User: How does this minibinder sit on its target, a putative HTH-type transcriptional regulator from Acetobacter?

Target: MQQPDAEYSVKAMAEMVALERRQLTRLFAQETELSPARWVEQTRLTVARSLLEEGRKPPKVVAAEAGFGSVRGLRRVFQSYLGVTPAEYRKRFGKLN

Starting binder: MSAHERFKKRLLRLLEELEQRAKNASGRRRRRIQRLIRLIKRILKMFNGADDDFRDAFERFFQ

Model: Its three helices cover a largely helical surface. Binder Phe7, Leu11, Leu14 and Phe58 gather around target Trp39, Phe62 lies against target Phe28 and Pro36, and arginines form salt bridges with target glutamates. Every structure and outcome here is a model's prediction, not a measurement.

User: What does leucine in place of Ala3, in the binder's first helix, do?

Model: The mutant ranks better and becomes the running best. Alanine touches target Glu65, whereas leucine reaches Arg44, Val47 and Ala66, probably burying more nonpolar surface.

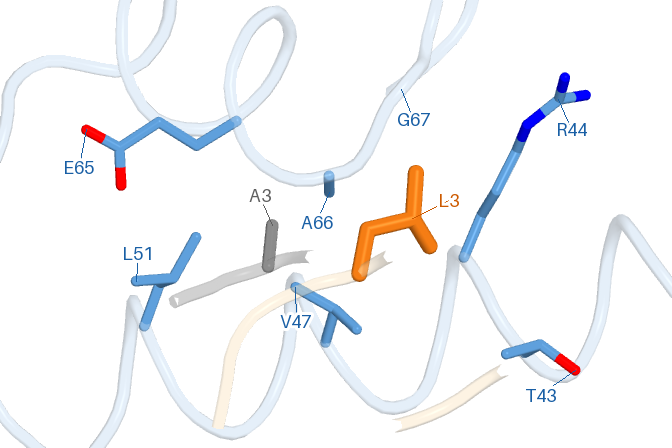
Leucine replacing Ala3 near target Arg44, Val47 and Ala66, with the old side chain gray, the new orange and the target blue. These views use one predicted model apiece and draw its polar contacts as dashes; the text counts only contacts that most of the models share.

User: And histidine in place of Arg21, along that helix?

Model: Predicted affinity decreases sharply. Arginine forms a salt bridge with target Glu31 and hydrogen-bonds to its backbone. Histidine, shorter and mostly neutral, probably cannot do both, and the model finds no reliable placement.

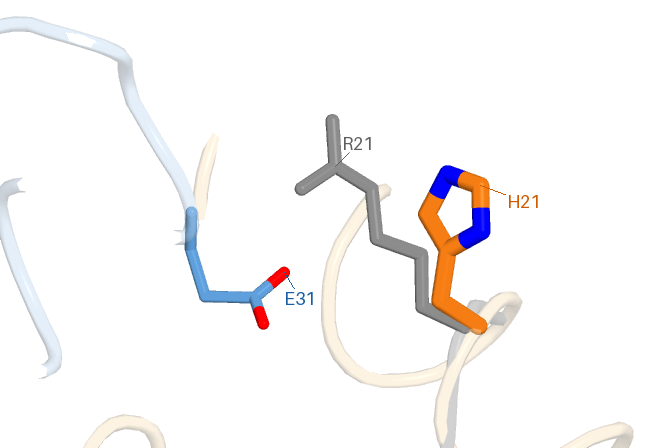
Histidine replacing Arg21 near target Glu31, overlaid on the earlier pose.

User: Asparagine in place of Phe7, with methionine for Phe58 and tyrosine for Glu59 in the third helix?

Model: This ranks far worse, and its docking is uncertain. The swaps remove rings bordering target Trp39 and a salt bridge to target Arg44, but their effects cannot be separated.

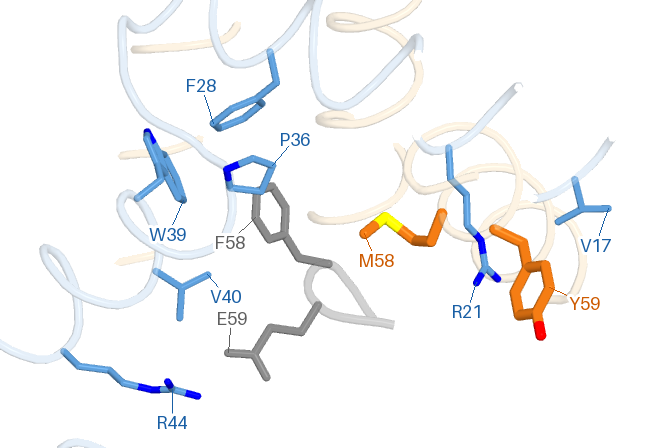
Methionine 58 and tyrosine 59 near target Trp39, Val40 and Arg44, overlaid on the earlier pose.

User: Glycine in place of Arg6, and methionines for Phe7 and Phe61?

Model: By the model, it is much less likely to bind. Glycine only grazes target Thr43 and Val47, Met7 keeps target Trp39 but loses Val40, and Met61 leaves target Leu24. Any of these losses could matter.

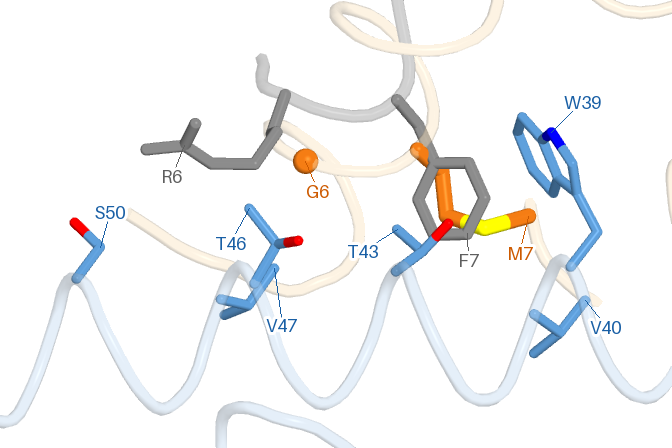
Glycine 6 and methionine 7 near target Trp39, Thr43 and Val47.

User: Phenylalanine in place of Leu18, methionine for Leu39 in the second helix, and lysine for Glu59?

Model: Together they are predicted to destabilize the complex greatly. Phe18 adds target Thr32 and Met39 adds target Val17, but the binder shifts. Lysine puts a positive charge near target Arg44 where a salt bridge was, a plausible cost.

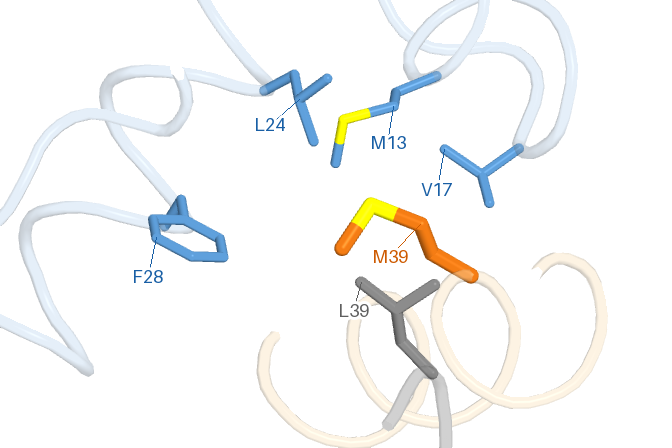
Methionine replacing Leu39 near target Val17 and Leu24.

User: Methionine in place of Phe7, with aspartate for Arg32 and phenylalanine for Leu39 in the second helix?

Model: Predicted affinity increases, making this the running best. Met7 still meets target Trp39 and Thr43, while Asp32 and Phe39 keep target Leu27 and Leu24, respectively. Elsewhere, binder Phe61 gains target Thr25 and Phe28, and binder Arg42 gains Met13. Those gains may help, though no single swap earns the credit.

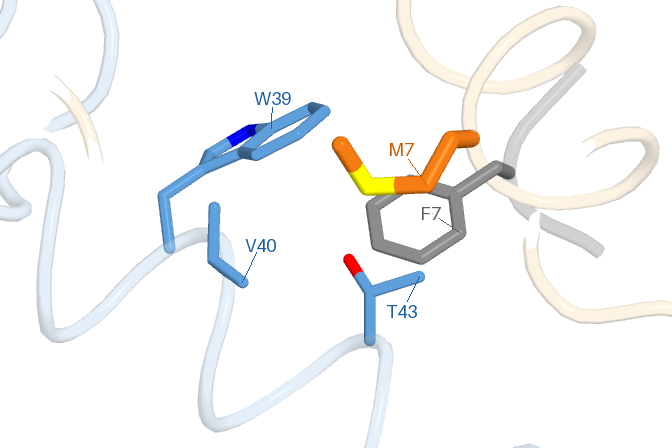
Methionine replacing Phe7 near target Trp39, Val40 and Thr43.

User: Phenylalanine in place of Leu3, isoleucine for Arg21 and tyrosine for Phe62?

Model: The mutant ranks far worse, with no dependable pose. Isoleucine cannot bridge to target Glu31, echoing the histidine result. Tyrosine also brings a hydroxyl to a nonpolar patch, and position 3 grows bulkier beside target Arg44.

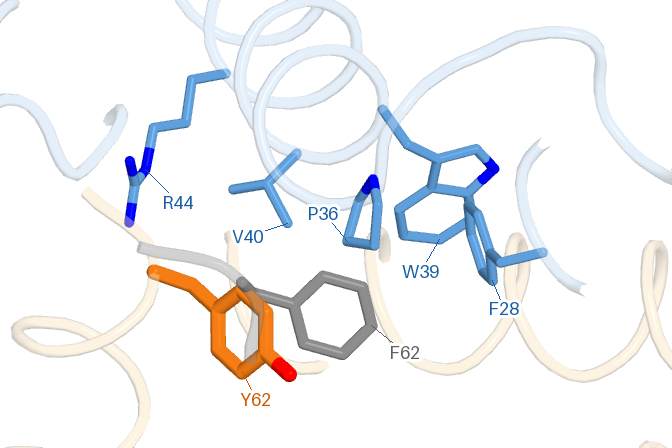
Tyrosine replacing Phe62 near target Phe28, Pro36 and Trp39, overlaid on the earlier pose.

User: Glycine in place of Arg10, isoleucine for Arg60 and threonine for Phe62?

Model: Predicted affinity decreases. Glycine gives up hydrogen bonds to target Trp39's backbone and Thr43, and threonine loses target Phe28 and Trp39. Ile60 picks up target Ala14 and Val17, apparently too little to compensate.

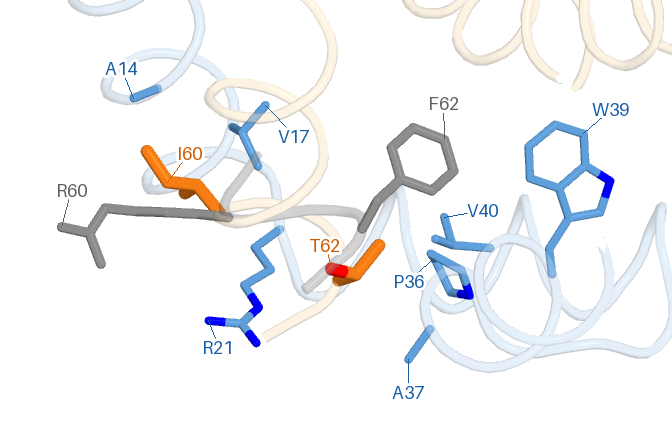
Isoleucine 60 and threonine 62 near target Ala14, Val17, Pro36 and Val40.

User: Glycine in place of Arg6, threonine for Arg35 and isoleucine for Arg60?

Model: These are predicted to stabilize the complex, and all carry into the running best. Gly6 sheds contacts, but Thr35 settles against target Leu27, which arginine only brushed. Ile60 covers target Met13, Ala14 and Val17, a nonpolar patch that plausibly suits it, while keeping the backbone hydrogen bond to target Arg21. With Gly6 and Met7 both accepted, Met61 becomes the suspect in their earlier combination.

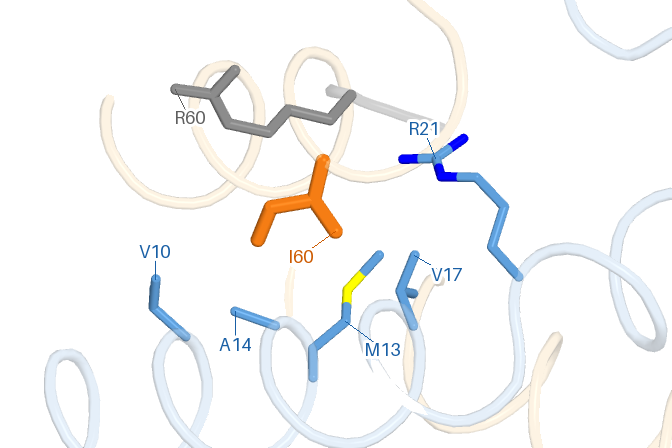
Isoleucine replacing Arg60 near target Met13, Ala14 and Val17.

User: Threonine in place of Phe62, alone?

Model: It ranks worse. Phenylalanine spans target Phe28, Pro36, Trp39 and Val40, while threonine keeps only Pro36 and Val40. It seems too small to reach the target's aromatic rings.

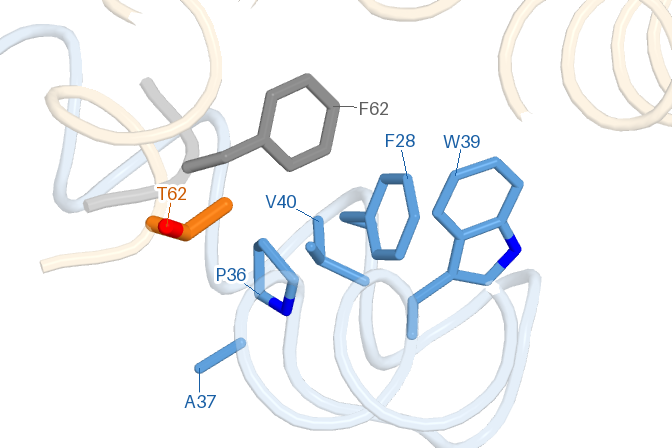
Threonine replacing Phe62 near target Phe28, Pro36, Trp39 and Val40.

User: Arginines in place of Leu14 and Ala57, and methionine for Phe62?

Model: Binding becomes far less likely, by the model, which cannot place this mutant with confidence. Long, charged side chains replace nonpolar ones against target Thr32 and Met13, and the Phe62 ring goes. Each could contribute.

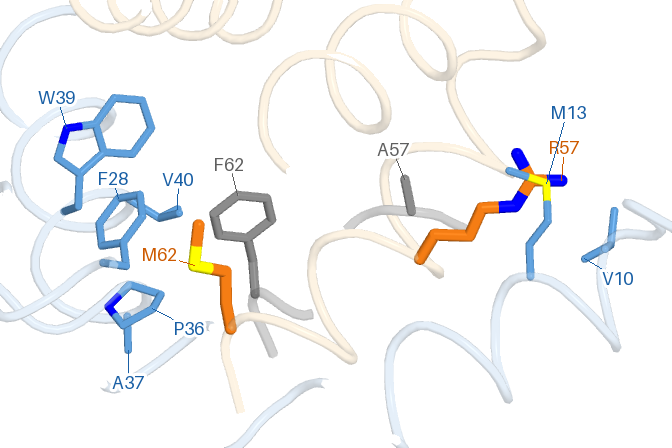
Arginine 57 and methionine 62 near target Met13, Phe28 and Trp39, overlaid on the earlier pose.

User: Glutamate in place of Gln34, methionine for Phe61 and threonine for Phe62?

Model: Predicted affinity decreases steeply. Position 34 makes no lasting target contact either way. Met61 loses target Leu24, Thr25, Phe28 and Pro36, and Thr62 holds only Pro36. The drop exceeds that for Thr62 alone, suggesting that Phe61's ring matters too.

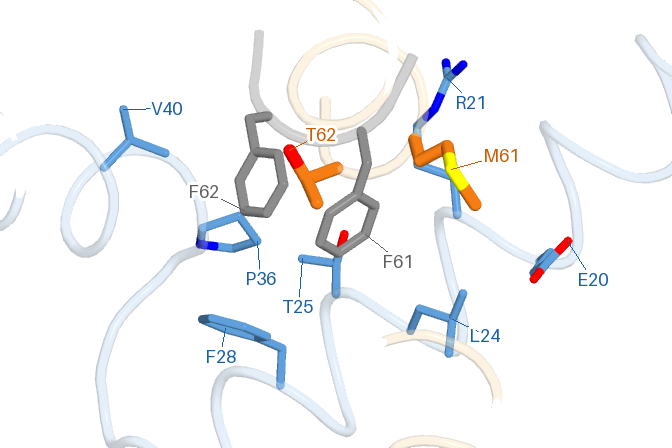
Methionine 61 and threonine 62 near target Leu24, Thr25, Phe28 and Pro36.

User: Serine in place of Asp32, methionine for Phe58 and threonine for Phe62?

Model: This one ranks worse. Serine loosens contact with target Leu27, and methionine keeps target Val40. Threonine again misses the target's rings, which could account for the decline by itself.

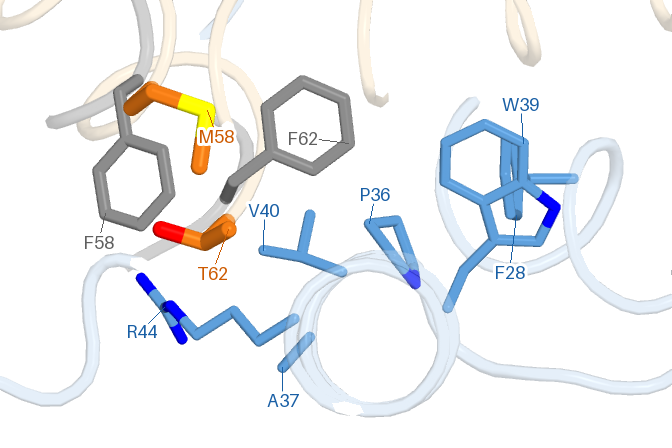
Methionine 58 and threonine 62 near target Phe28, Ala37 and Val40.

User: Tyrosine in place of Arg10, isoleucine for Leu11 and histidine for Asp32?

Model: The swaps are predicted to destabilize the complex severely. Ile11 keeps target Trp39, and His32 keeps target Leu27. Tyrosine lies along the target's helix but loses arginine's hydrogen bonds to Trp39, Gln42 and Thr43, the likeliest cause.

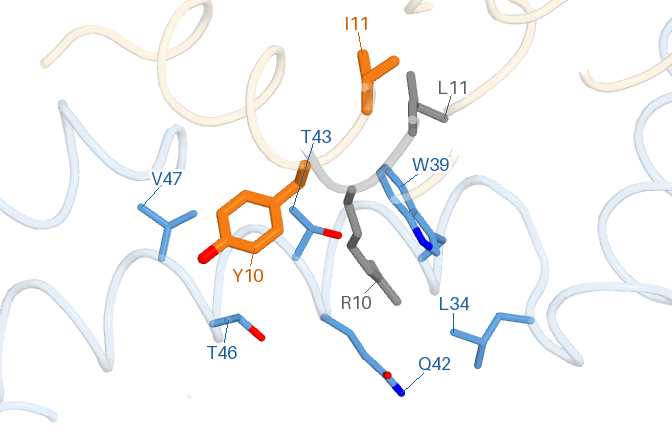
Tyrosine 10 and isoleucine 11 near target Trp39, Gln42 and Thr43.

User: Leucine in place of Phe58?

Model: It ranks about the same, so the running best stands. Phenylalanine rests against target Val40, which leucine only skims, so that contact appears to contribute little.

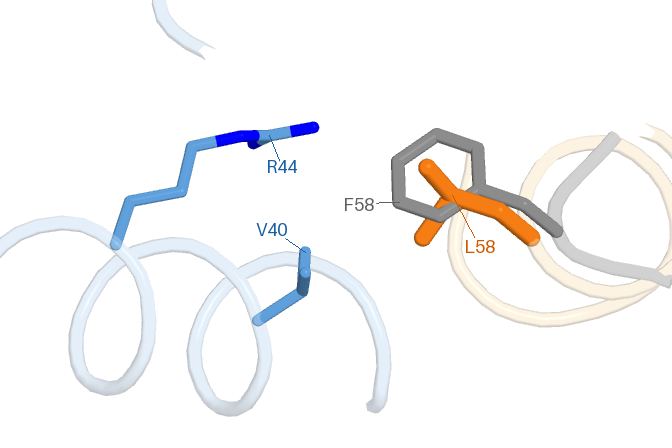
Leucine replacing Phe58 near target Val40 and Arg44.

User: Glycine in place of Arg10, by itself?

Model: Predicted affinity decreases greatly. The hydrogen bonds to target Trp39, Gln42 and Thr43 vanish, along with most of the contact with Trp39. Together with the tyrosine mutant, this suggests the site needs arginine's long reach and hydrogen-bond donors, though glycine may also loosen the helix.

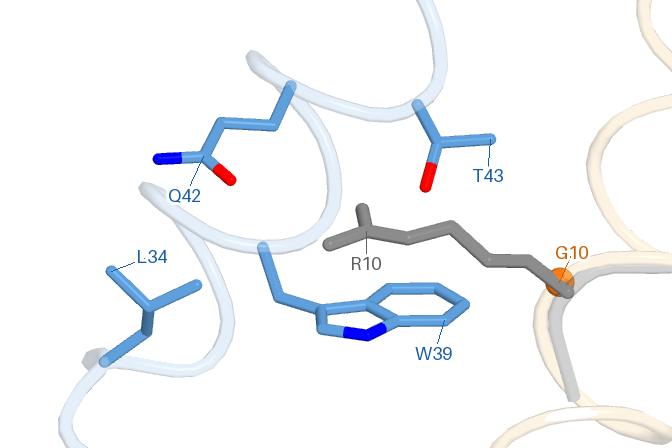
Glycine replacing Arg10 near target Trp39, Gln42 and Thr43.

User: Which design comes out best overall?

Model: The one carrying Leu3, Gly6, Met7, Asp32, Thr35, Phe39 and Ile60. It ranks far better than the start, with a confidently predicted interface.

Final binder: MSLHEGMKKRLLRLLEELEQRAKNASGRRRRDIQTLIRFIKRILKMFNGADDDFRDAFEIFFQ

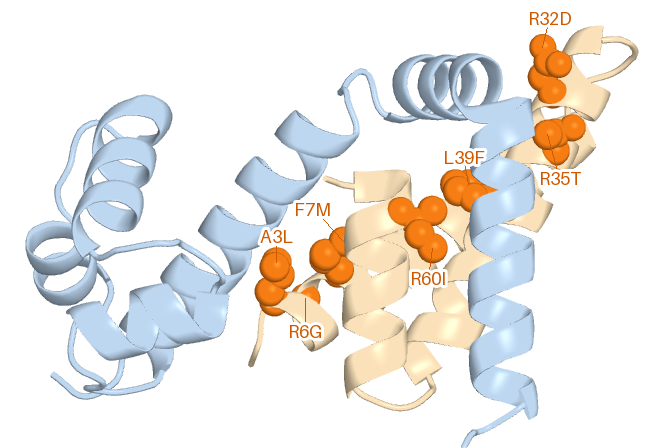
The final complex, target pale blue and binder pale orange, with changed side chains as orange spheres.

User: What does this target want from a binder?

Model: The predictions favor a nonpolar center with arginines at its edges. Binder Phe62, and probably Phe61, supply aromatic rings around target Phe28 and Pro36. Binder Arg10 hydrogen-bonds along the target's Trp39 helix, and binder Arg21 pairs with target Glu31.

Leucine is favored over alanine at binder position 3. Phe39 and Ile60 cover the nonpolar patch around target Met13 and Val17, though both arrive with other swaps. Position 58 tolerates leucine.

The predictions disfavor replacing Arg10 or Arg21 and shrinking Phe61 or Phe62. More tentatively, they argue against losing Glu59 near target Arg44 or putting charges at binder positions 14 and 57.